Designing a minibinder against a Bacteroidota pyrophosphatase

The target is a putative manganese-dependent inorganic pyrophosphatase from Bacteroidota, and the sequence shown may be just one domain of it. Its site is a patch of helices and loops where hydrophobic side chains lie among charged and polar ones.

Target sequence: MKKREPVSNIMTNKVYSVQENAPLQEVVALFRKHKIRHIPVLDGNKVSGIISRTDINRLTFGALFENQEGADEAVLEILTVPQVMTGKPKMVNSNDSIRDVAEIFANEEFHALPVVDGEELKGIVTTTDIIKYMLEQY

Starting binder, 70 residues: SAEEILEELKEAAEKGDQDAELIYLLLESVMKSESPEEAERKYEKGKKFLKRRNEEAGELFEEIYKELVQ

Predicted complex (target, then binder):
């Protein structure tokens, strides 16, 4: 049988996202509140970018997440979401097979991909999701 | 020229120079300001942020800004 299991079966469905015009403070708040490493960026209903926790740590030198009293918020007031996001992100469709998504991760340096139906965000799939799935097959 | 300076910063940032990345992004935001008042506020905040991190980076940011707005 040649069934390919869709990526939607293993993806993270509860996705926290921001609009392009959102303040970076909102992005930081989401990273602080939730144990997530990537936040899709939307322009209306359309995915336009992705921001990683690593990007924010790099731009704030890590201090913002460790010391609220000593945090230097000036960079968050000056920079915009489009400036710090990865634009035109690689995306996959919810019906794409887990195998094909795993191949993208194997051949690229991405660690997370937005999962869409048409242009609408449905979830996010990570290398961790793929690894967990593969472990279940042994 | 201003464009050449910005391109050099962008290239350094792509090679992993974090100070160059911040200088480039902050300058971009300043130059895209809708008014001279907004540009000056962003410049002063960016300069203070960079100097607190690295005095030389803040001095470079200041020097480039002055060259761009002359």
């Amino acid at each position: 049988m040649k069934k390919r299991e869709p990526v939607s079966n293993i993806m993270t469905n509860k996705v926290y996202s921001v609009q392009e015009n959102a303040p970076l403070q909102e992005v930081v708040a989401l990273f602080r509140k939730h144990k997530i490493r990537h936040i899709p960026v939307l322009d209306g209903n359309k995915v336009s970018g992705i921001i990683s926790r690593t990007d924010i740590n790099r731009l704030t030198f890590g201090a913002l997440f460790e010391n609220q009293e000593g945090a230097d918020e000036a960079v968050l007031e000056i920079l915009t979401v489009p400036q710090v996001m990865t634009g035109k992100p690689k995306m996959v469709n919810s019906n794409d097979s887990i195998r094909d998504v795993a191949e993208i991760f194997a051949n690229e340096e991405f660690h997370a991909l937005p999962v869409v139906d048409g242009e609408e965000l449905k979830g996010i799939v990570t290398t961790t999701d793929i690894i967990k799935y593969m472990l279940e097959q042994y | 020229s201003a464009e050449e300076i910005l391109e050099e910063l962008k290239e350094a940032a792509e090679k992993g120079d974090q100070d160059a990345e911040l200088i480039y992004l902050l300058l971009e935001s300043v130059m895209k300001s809708e008014s001279p008042e907004e540009a000056e506020r962003k410049y002063e905040k960016g300069k203070k942020f960079l100097k607190r991190r690295n005095e030389e980076a803040g001095e470079l940011f200041e020097e480039i800004y002055k060259e761009l707005v002359q």

Every structure here, and every verdict on whether binding rises, falls or holds, is computed rather than measured.

At the outset, the binder's helix 2 lies along target Arg58, Leu59, Phe61, Ile78, Leu79 and Gln83, while its helix 3 meets target Phe61 and the stretch from Asp72 to Ile78. Each variant is built from the best design so far, the reference, and compared with it.

1. Problem: Does P36A/R52L reduce the binder's predicted affinity for the target? Solution: No, it raises it. On binder helix 3, Arg52 forms a salt bridge with target Asp72, whereas Leu52 rests against target Phe61, a natural partner for a hydrophobic side chain. Binder Arg41 also gains a salt bridge with target Glu77. Binder position 36 has no lasting contact either way, though alanine generally suits a helix better than proline. Either swap could be responsible, and both pass into the new reference.

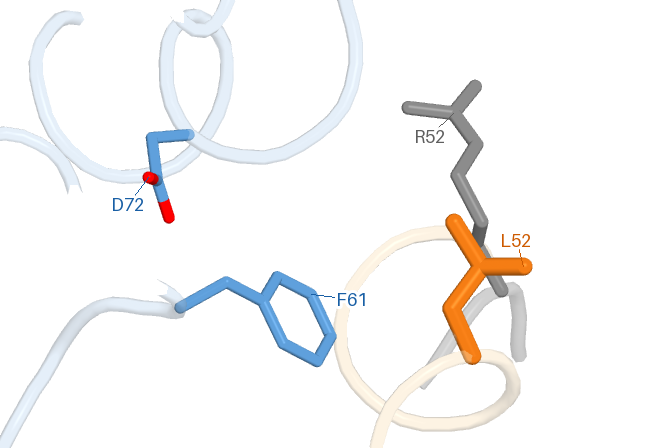
R52L beside target Phe61 and Asp72, with the old side chain gray, the new one orange and target residues blue. The close-ups each come from a single predicted structure, whose polar contacts are dashed; the text counts only contacts that most of the models share.

2. Problem: Tell me whether Q18Y/E28Y/F49Y/R53M gains or loses affinity. Solution: It loses a great deal of predicted affinity. In the reference, binder Gln18 touches target Arg58, Glu28 hydrogen-bonds to target Gln83, and Phe49 and Arg53 both lie against target Phe61. The variant cannot be placed reliably on the target, so we cannot tell which disturbance matters. The reference stands.

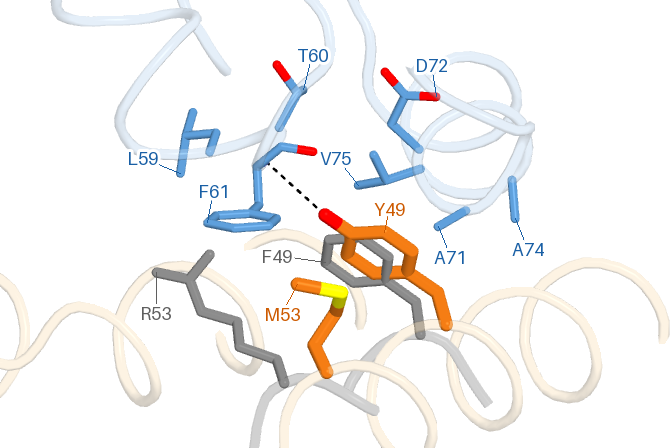
F49Y/R53M with target residues including Leu59, Phe61, Ala71 and Val75.

3. Problem: For D19N/N54S, in which direction does binding move, if any? Solution: Neither; predicted binding is about the same. Binder position 19, in helix 2, and position 54, in a loop, make no persistent contact with the target before or after, which probably explains the indifference. Neither swap is kept.

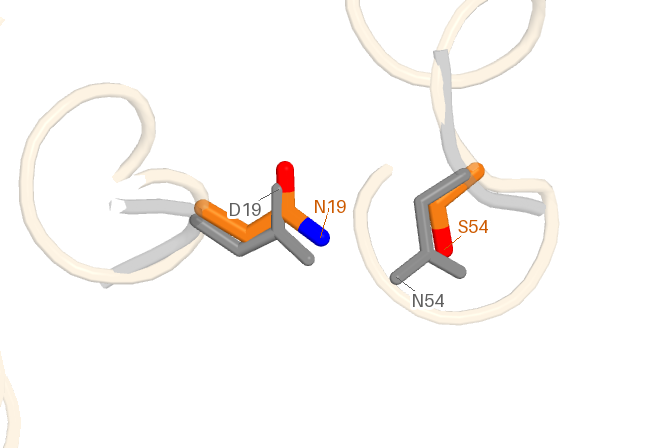
D19N/N54S, with no target residue near enough to be drawn.

4. Problem: Is binding enhanced by Q18E/S29M/K45M/G46L? Solution: No, predicted binding is greatly diminished. The swaps remove the hydroxyl of binder Ser29, which hydrogen-bonds to the backbone of target Ile78, and the charge of binder Lys45, which pairs with target Glu77. Leucine also adds bulk where binder Gly46 grazes Ile78. Lost polar contacts and crowding are both plausible, but no trustworthy complex emerges to decide between them. We keep the reference.

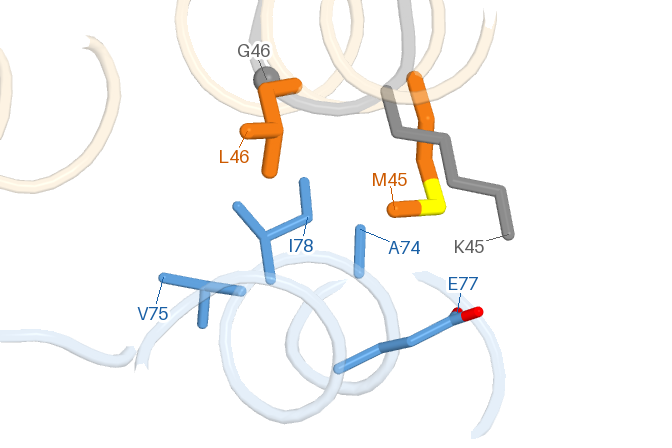
K45M/G46L laid onto the reference's pose, near target Ala74, Val75, Glu77 and Ile78.

5. Problem: Is binding lost with Q18M/L26M/E28A/F49Y? Solution: Yes, predicted binding declines. Binder Tyr49 adds hydrogen bonds to target Asp72 and the Leu59 backbone, and binder Met18 still touches target Arg58. However, binder Ala28 cannot keep the hydrogen bond to target Gln83, and Met26 exchanges target Leu79 for Val75. New hydrogen bonds evidently do not guarantee a net gain, and the variant is set aside.

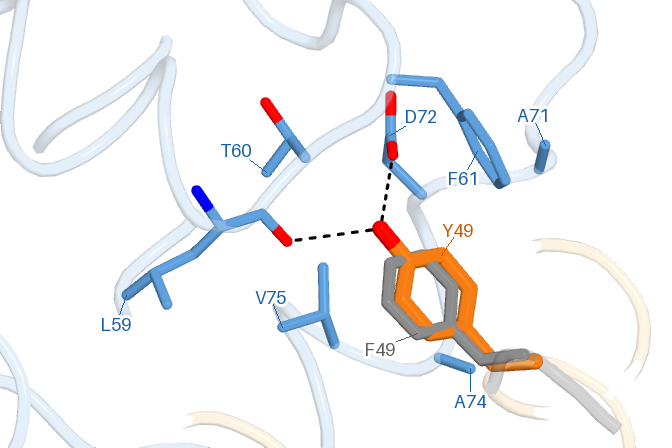
F49Y with target residues including Leu59, Phe61 and Asp72.

6. Problem: Does L26F/L52M reduce affinity? Solution: No, it leaves predicted affinity about as it is. Binder Phe26 covers target Ile78 and Leu79 as leucine does, while binder Met52 keeps target Phe61 and also reaches Ala71. Elsewhere some packing is gained, but binder Arg41 loses its salt bridge and Arg53 its hydrogen bond to the backbone of target Arg58. These changes may offset one another. The reference is unchanged.

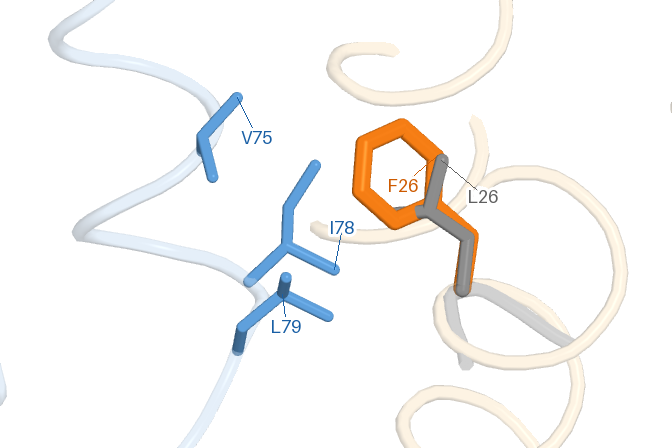
L26F beside target Val75, Ile78 and Leu79.

7. Problem: Tell me whether E21Q/L22F/E28M/K45V gains or loses affinity. Solution: It is predicted to lose heavily. Binder Gln21 offers target Arg58 a hydrogen bond in place of a salt bridge, and Met28 only brushes target Gln83. Binder Val45 lies against target Ala74 and Ile78 but cannot pair with Glu77. Although binder Phe22 reaches Arg58, the added packing apparently fails to repay the polar losses. Nothing carries forward.

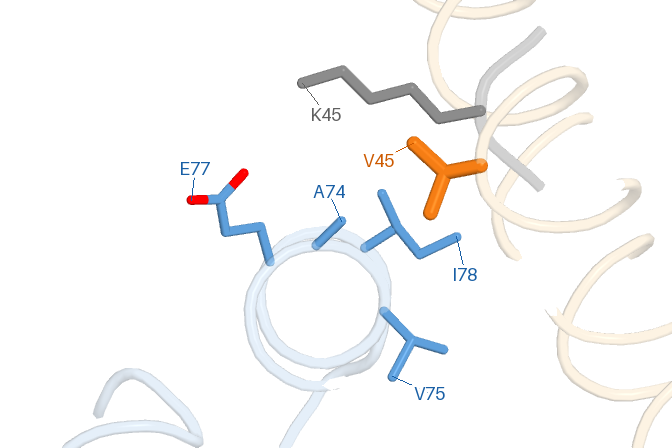
K45V beside target Ala74, Val75, Glu77 and Ile78.

8. Problem: For E21I/L25M/L26I/F49Y, indicate the direction of any change in binding. Solution: Downward: modelled binding deteriorates. Binder Ile21 has no stable hold on the target, Met25 and the unchanged Leu22 both let go of target Leu59, and Ile26 loses target Leu79. Binder Tyr49 makes the same hydrogen bonds as in variant 5. The likely cost is the loosening of helix 2 from Leu59, and the reference stays.

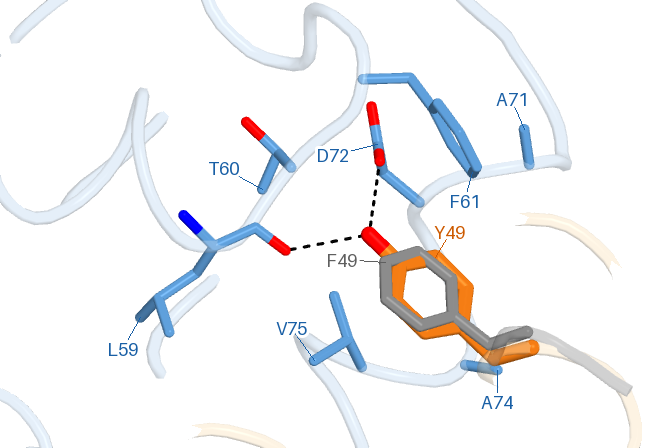
F49Y among target residues including Leu59, Phe61, Ala71, Asp72 and Val75.

9. Problem: Is binding enhanced by E28P/L52F? Solution: No, it is sharply diminished in the prediction. Proline cannot reproduce the hydrogen bond from binder Glu28 to target Gln83, and it may distort helix 2. Binder Phe52 puts a larger side chain where leucine meets target Phe61. With the binder's placement uncertain, both explanations remain conjecture. The swaps are dropped.

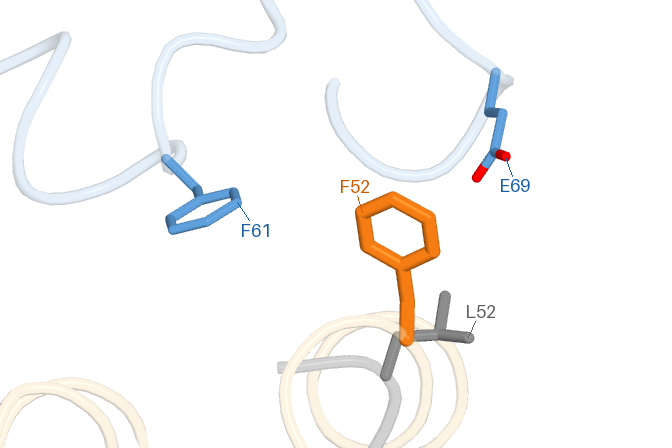
L52F beside target Phe61 and Glu69.

10. Problem: Is binding lost with L25V/S29Q/K42W/R53D? Solution: Yes, computed binding declines steeply. In the reference, binder Leu25 spans target Leu59, Leu79 and Gln83, while binder Ser29 and Lys42 touch target Ile78. Valine shortens the first side chain, and glutamine and tryptophan enlarge the others. Aspartate lacks the reach that binder Arg53 uses at target Arg58 and Phe61. No dependable structure shows which change hurts, and the reference remains.

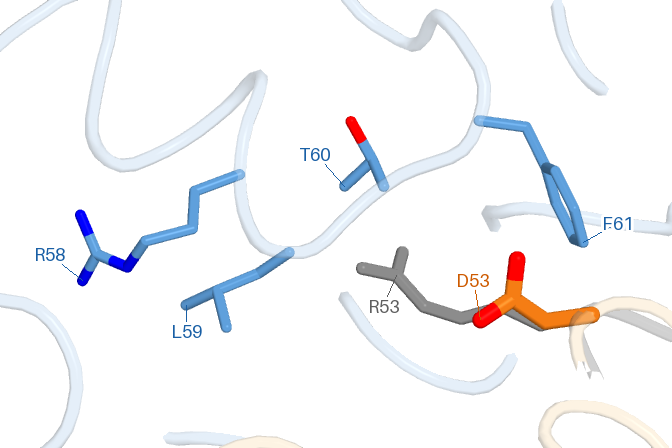
R53D laid onto the reference's pose, near target Arg58, Leu59, Thr60 and Phe61.

11. Problem: Does Q18D/E21L/F49V/K66L reduce the predicted affinity? Solution: No, it raises it. The salt bridge to target Arg58 passes from binder Glu21 to Asp18, while Leu21 lies against target Arg58 and Leu59. This division of labor may suit arginine, which has a charged tip on a hydrocarbon stem. Binder Val49 gives up target Phe61 but keeps Ala71 and Val75, and binder Leu22 now reaches Val75 too. Binder position 66, in helix 4, has no regular target contact before or after. No swap can be credited alone, and all four enter the new reference.

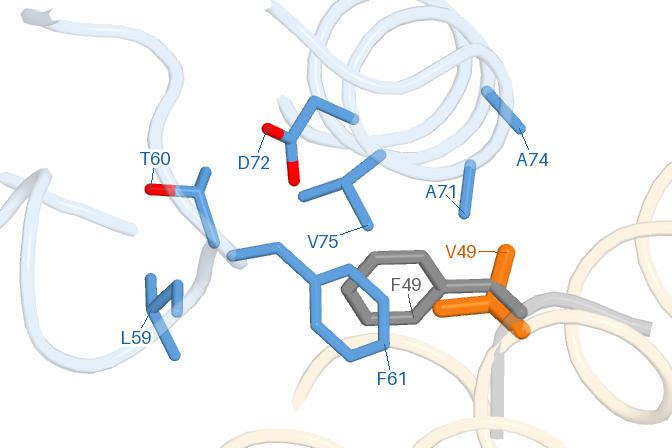
F49V with target residues including Phe61, Ala71 and Val75.

12. Problem: Tell me whether L21M/L25W/K45F/V49W gains or loses affinity. Solution: It loses predicted affinity by a wide margin. Binder Trp49 reaches target Leu59, but binder positions 21, 22 and 25 all lose that residue. Binder Phe45 touches target Ala74 and forfeits the Glu77 salt bridge. The large rings may displace helix 2 even as they find contacts of their own. We stay with variant 11.

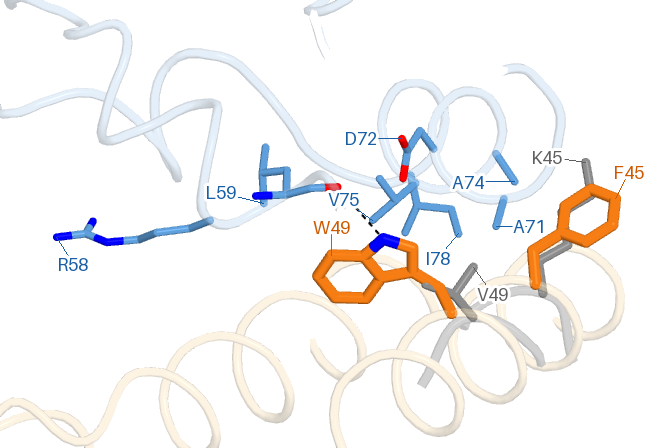
V49W/K45F with target residues including Leu59, Ala71, Ala74 and Val75.

13. Problem: For E28V/V49I/L52I/R53K, which way does binding move, if at all? Solution: Downward: predicted binding deteriorates severely. The helix 3 swaps look conservative, yet they alter the shapes offered to target Phe61, Ala71 and Val75. Binder Val28 has no side-chain partner for the amide of target Gln83, and beta-branched residues generally favor helices less than glutamate or leucine do. The modelled complex is too uncertain to identify a cause, and the reference holds.

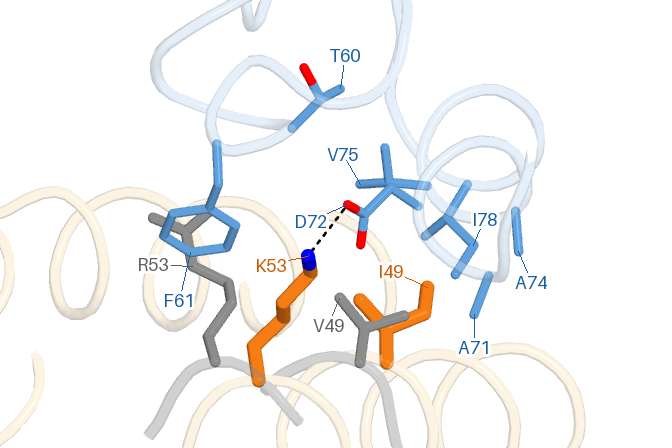
V49I/R53K with target residues including Thr60, Phe61, Ala71 and Val75.

14. Problem: Is binding enhanced by L22K/L26I/L52A/R53N? Solution: No, it is expected to be diminished. Binder Lys22 hydrogen-bonds to the target backbone at Arg58 and Thr60, but brings a charge beside hydrophobic Leu59 and Phe61. Binder Ile26 scarcely reaches target Ile78 and Leu79, Ala52 loses target Phe61, and Asn53 drops the hydrogen bond to target Arg58. Thinner hydrophobic packing is a reasonable explanation. These swaps are not kept.

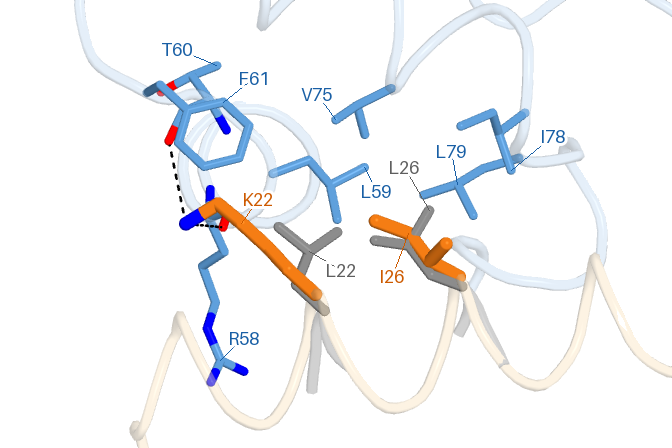
L22K/L26I with target residues including Arg58, Leu59, Thr60, Ile78 and Leu79.

15. Problem: Is binding lost with A13L/E28L/R41K/V49L? Solution: Yes, predicted binding falls a long way. In the reference, the backbone of binder Ala13, in helix 1, hydrogen-bonds to target Arg58, and binder Val49 fits against target Ala71 and Val75. Leucine enlarges both, and at binder position 28 it removes the polar partner of target Gln83. Binder Lys41 retains the charge that arginine presents to target Glu77. Without a credible bound arrangement, the contacts cannot explain the fall. The reference is retained.

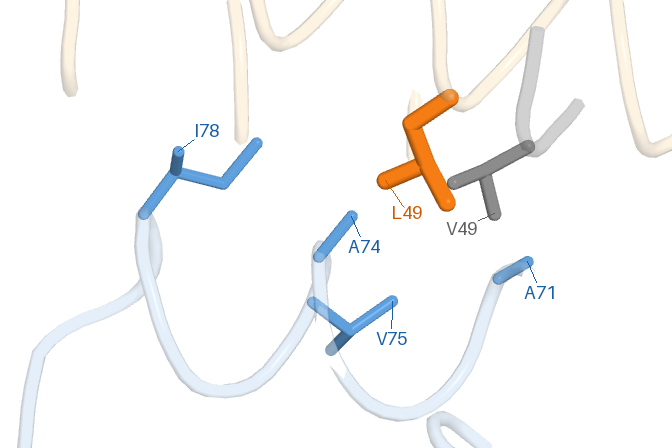
V49L beside target Ala71, Ala74, Val75 and Ile78.

16. Problem: Does A13K/L25F/S29T/K45H reduce affinity? Solution: Yes, it greatly reduces predicted affinity. Binder Phe25 keeps leucine's partners, and Thr29 adds a hydrogen bond to target Gln83. But binder Lys13 bonds to the backbone of target Met85 instead of to Arg58, binder Leu21 also leaves Arg58, and His45 loses the salt bridge to target Glu77. A weaker hold on these charged residues may outweigh the additions. The variant is set aside.

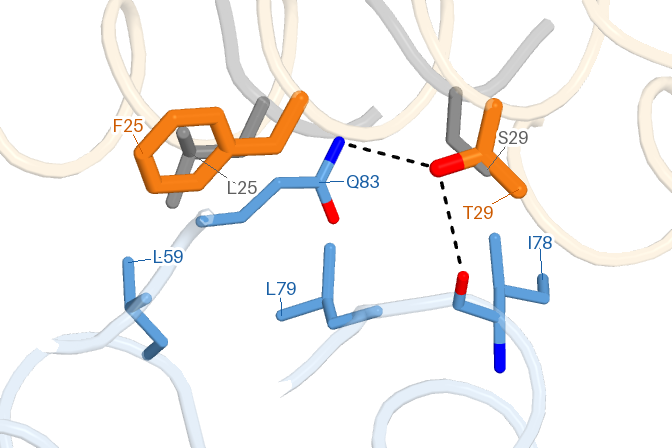
L25F/S29T beside target Leu59, Ile78, Leu79 and Gln83.

The best design overall is variant 11, which carries Q18D/E21L/P36A/F49V/R52L/K66L. It is predicted to bind far better than the starting binder, and its interface is modelled with confidence.

Final binder: SAEEILEELKEAAEKGDDDALLIYLLLESVMKSESAEEAERKYEKGKKVLKLRNEEAGELFEEIYLELVQ

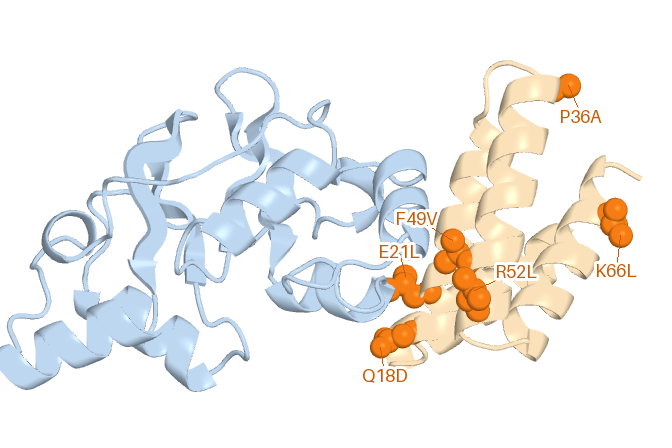
The whole final complex, with the target pale blue, the binder pale orange and side chains that differ from the start as orange spheres.

What, then, does this target want? The predictions favor a hydrophobic center with polar partners around it. On binder helix 2, leucines at 21, 22, 25 and 26 together cover target Leu59, Val75, Ile78 and Leu79. On binder helix 3, a compact Val49 meets target Ala71 and Val75, while Leu52 and the long Arg53 lie against target Phe61. Phenylalanine at binder position 26 and methionine at 52 are tolerated as a pair.

Around that center, the predictions favor an acidic side chain facing target Arg58, supplied by binder Asp18 and supported by the Ala13 backbone. They also favor basic side chains at binder positions 41 and 45 facing target Glu77, Glu28 facing target Gln83, and a small Ser29 bonding to the backbone of target Ile78.

They disfavor combinations that draw helix 2 away from target Leu59, put tyrosine, tryptophan, isoleucine or leucine at binder position 49, or replace binder Leu25, Glu28, Ser29, Lys45 or Arg53. Since every variant carries several swaps, these cautions describe patterns across variants, and none isolates the effect of a single residue.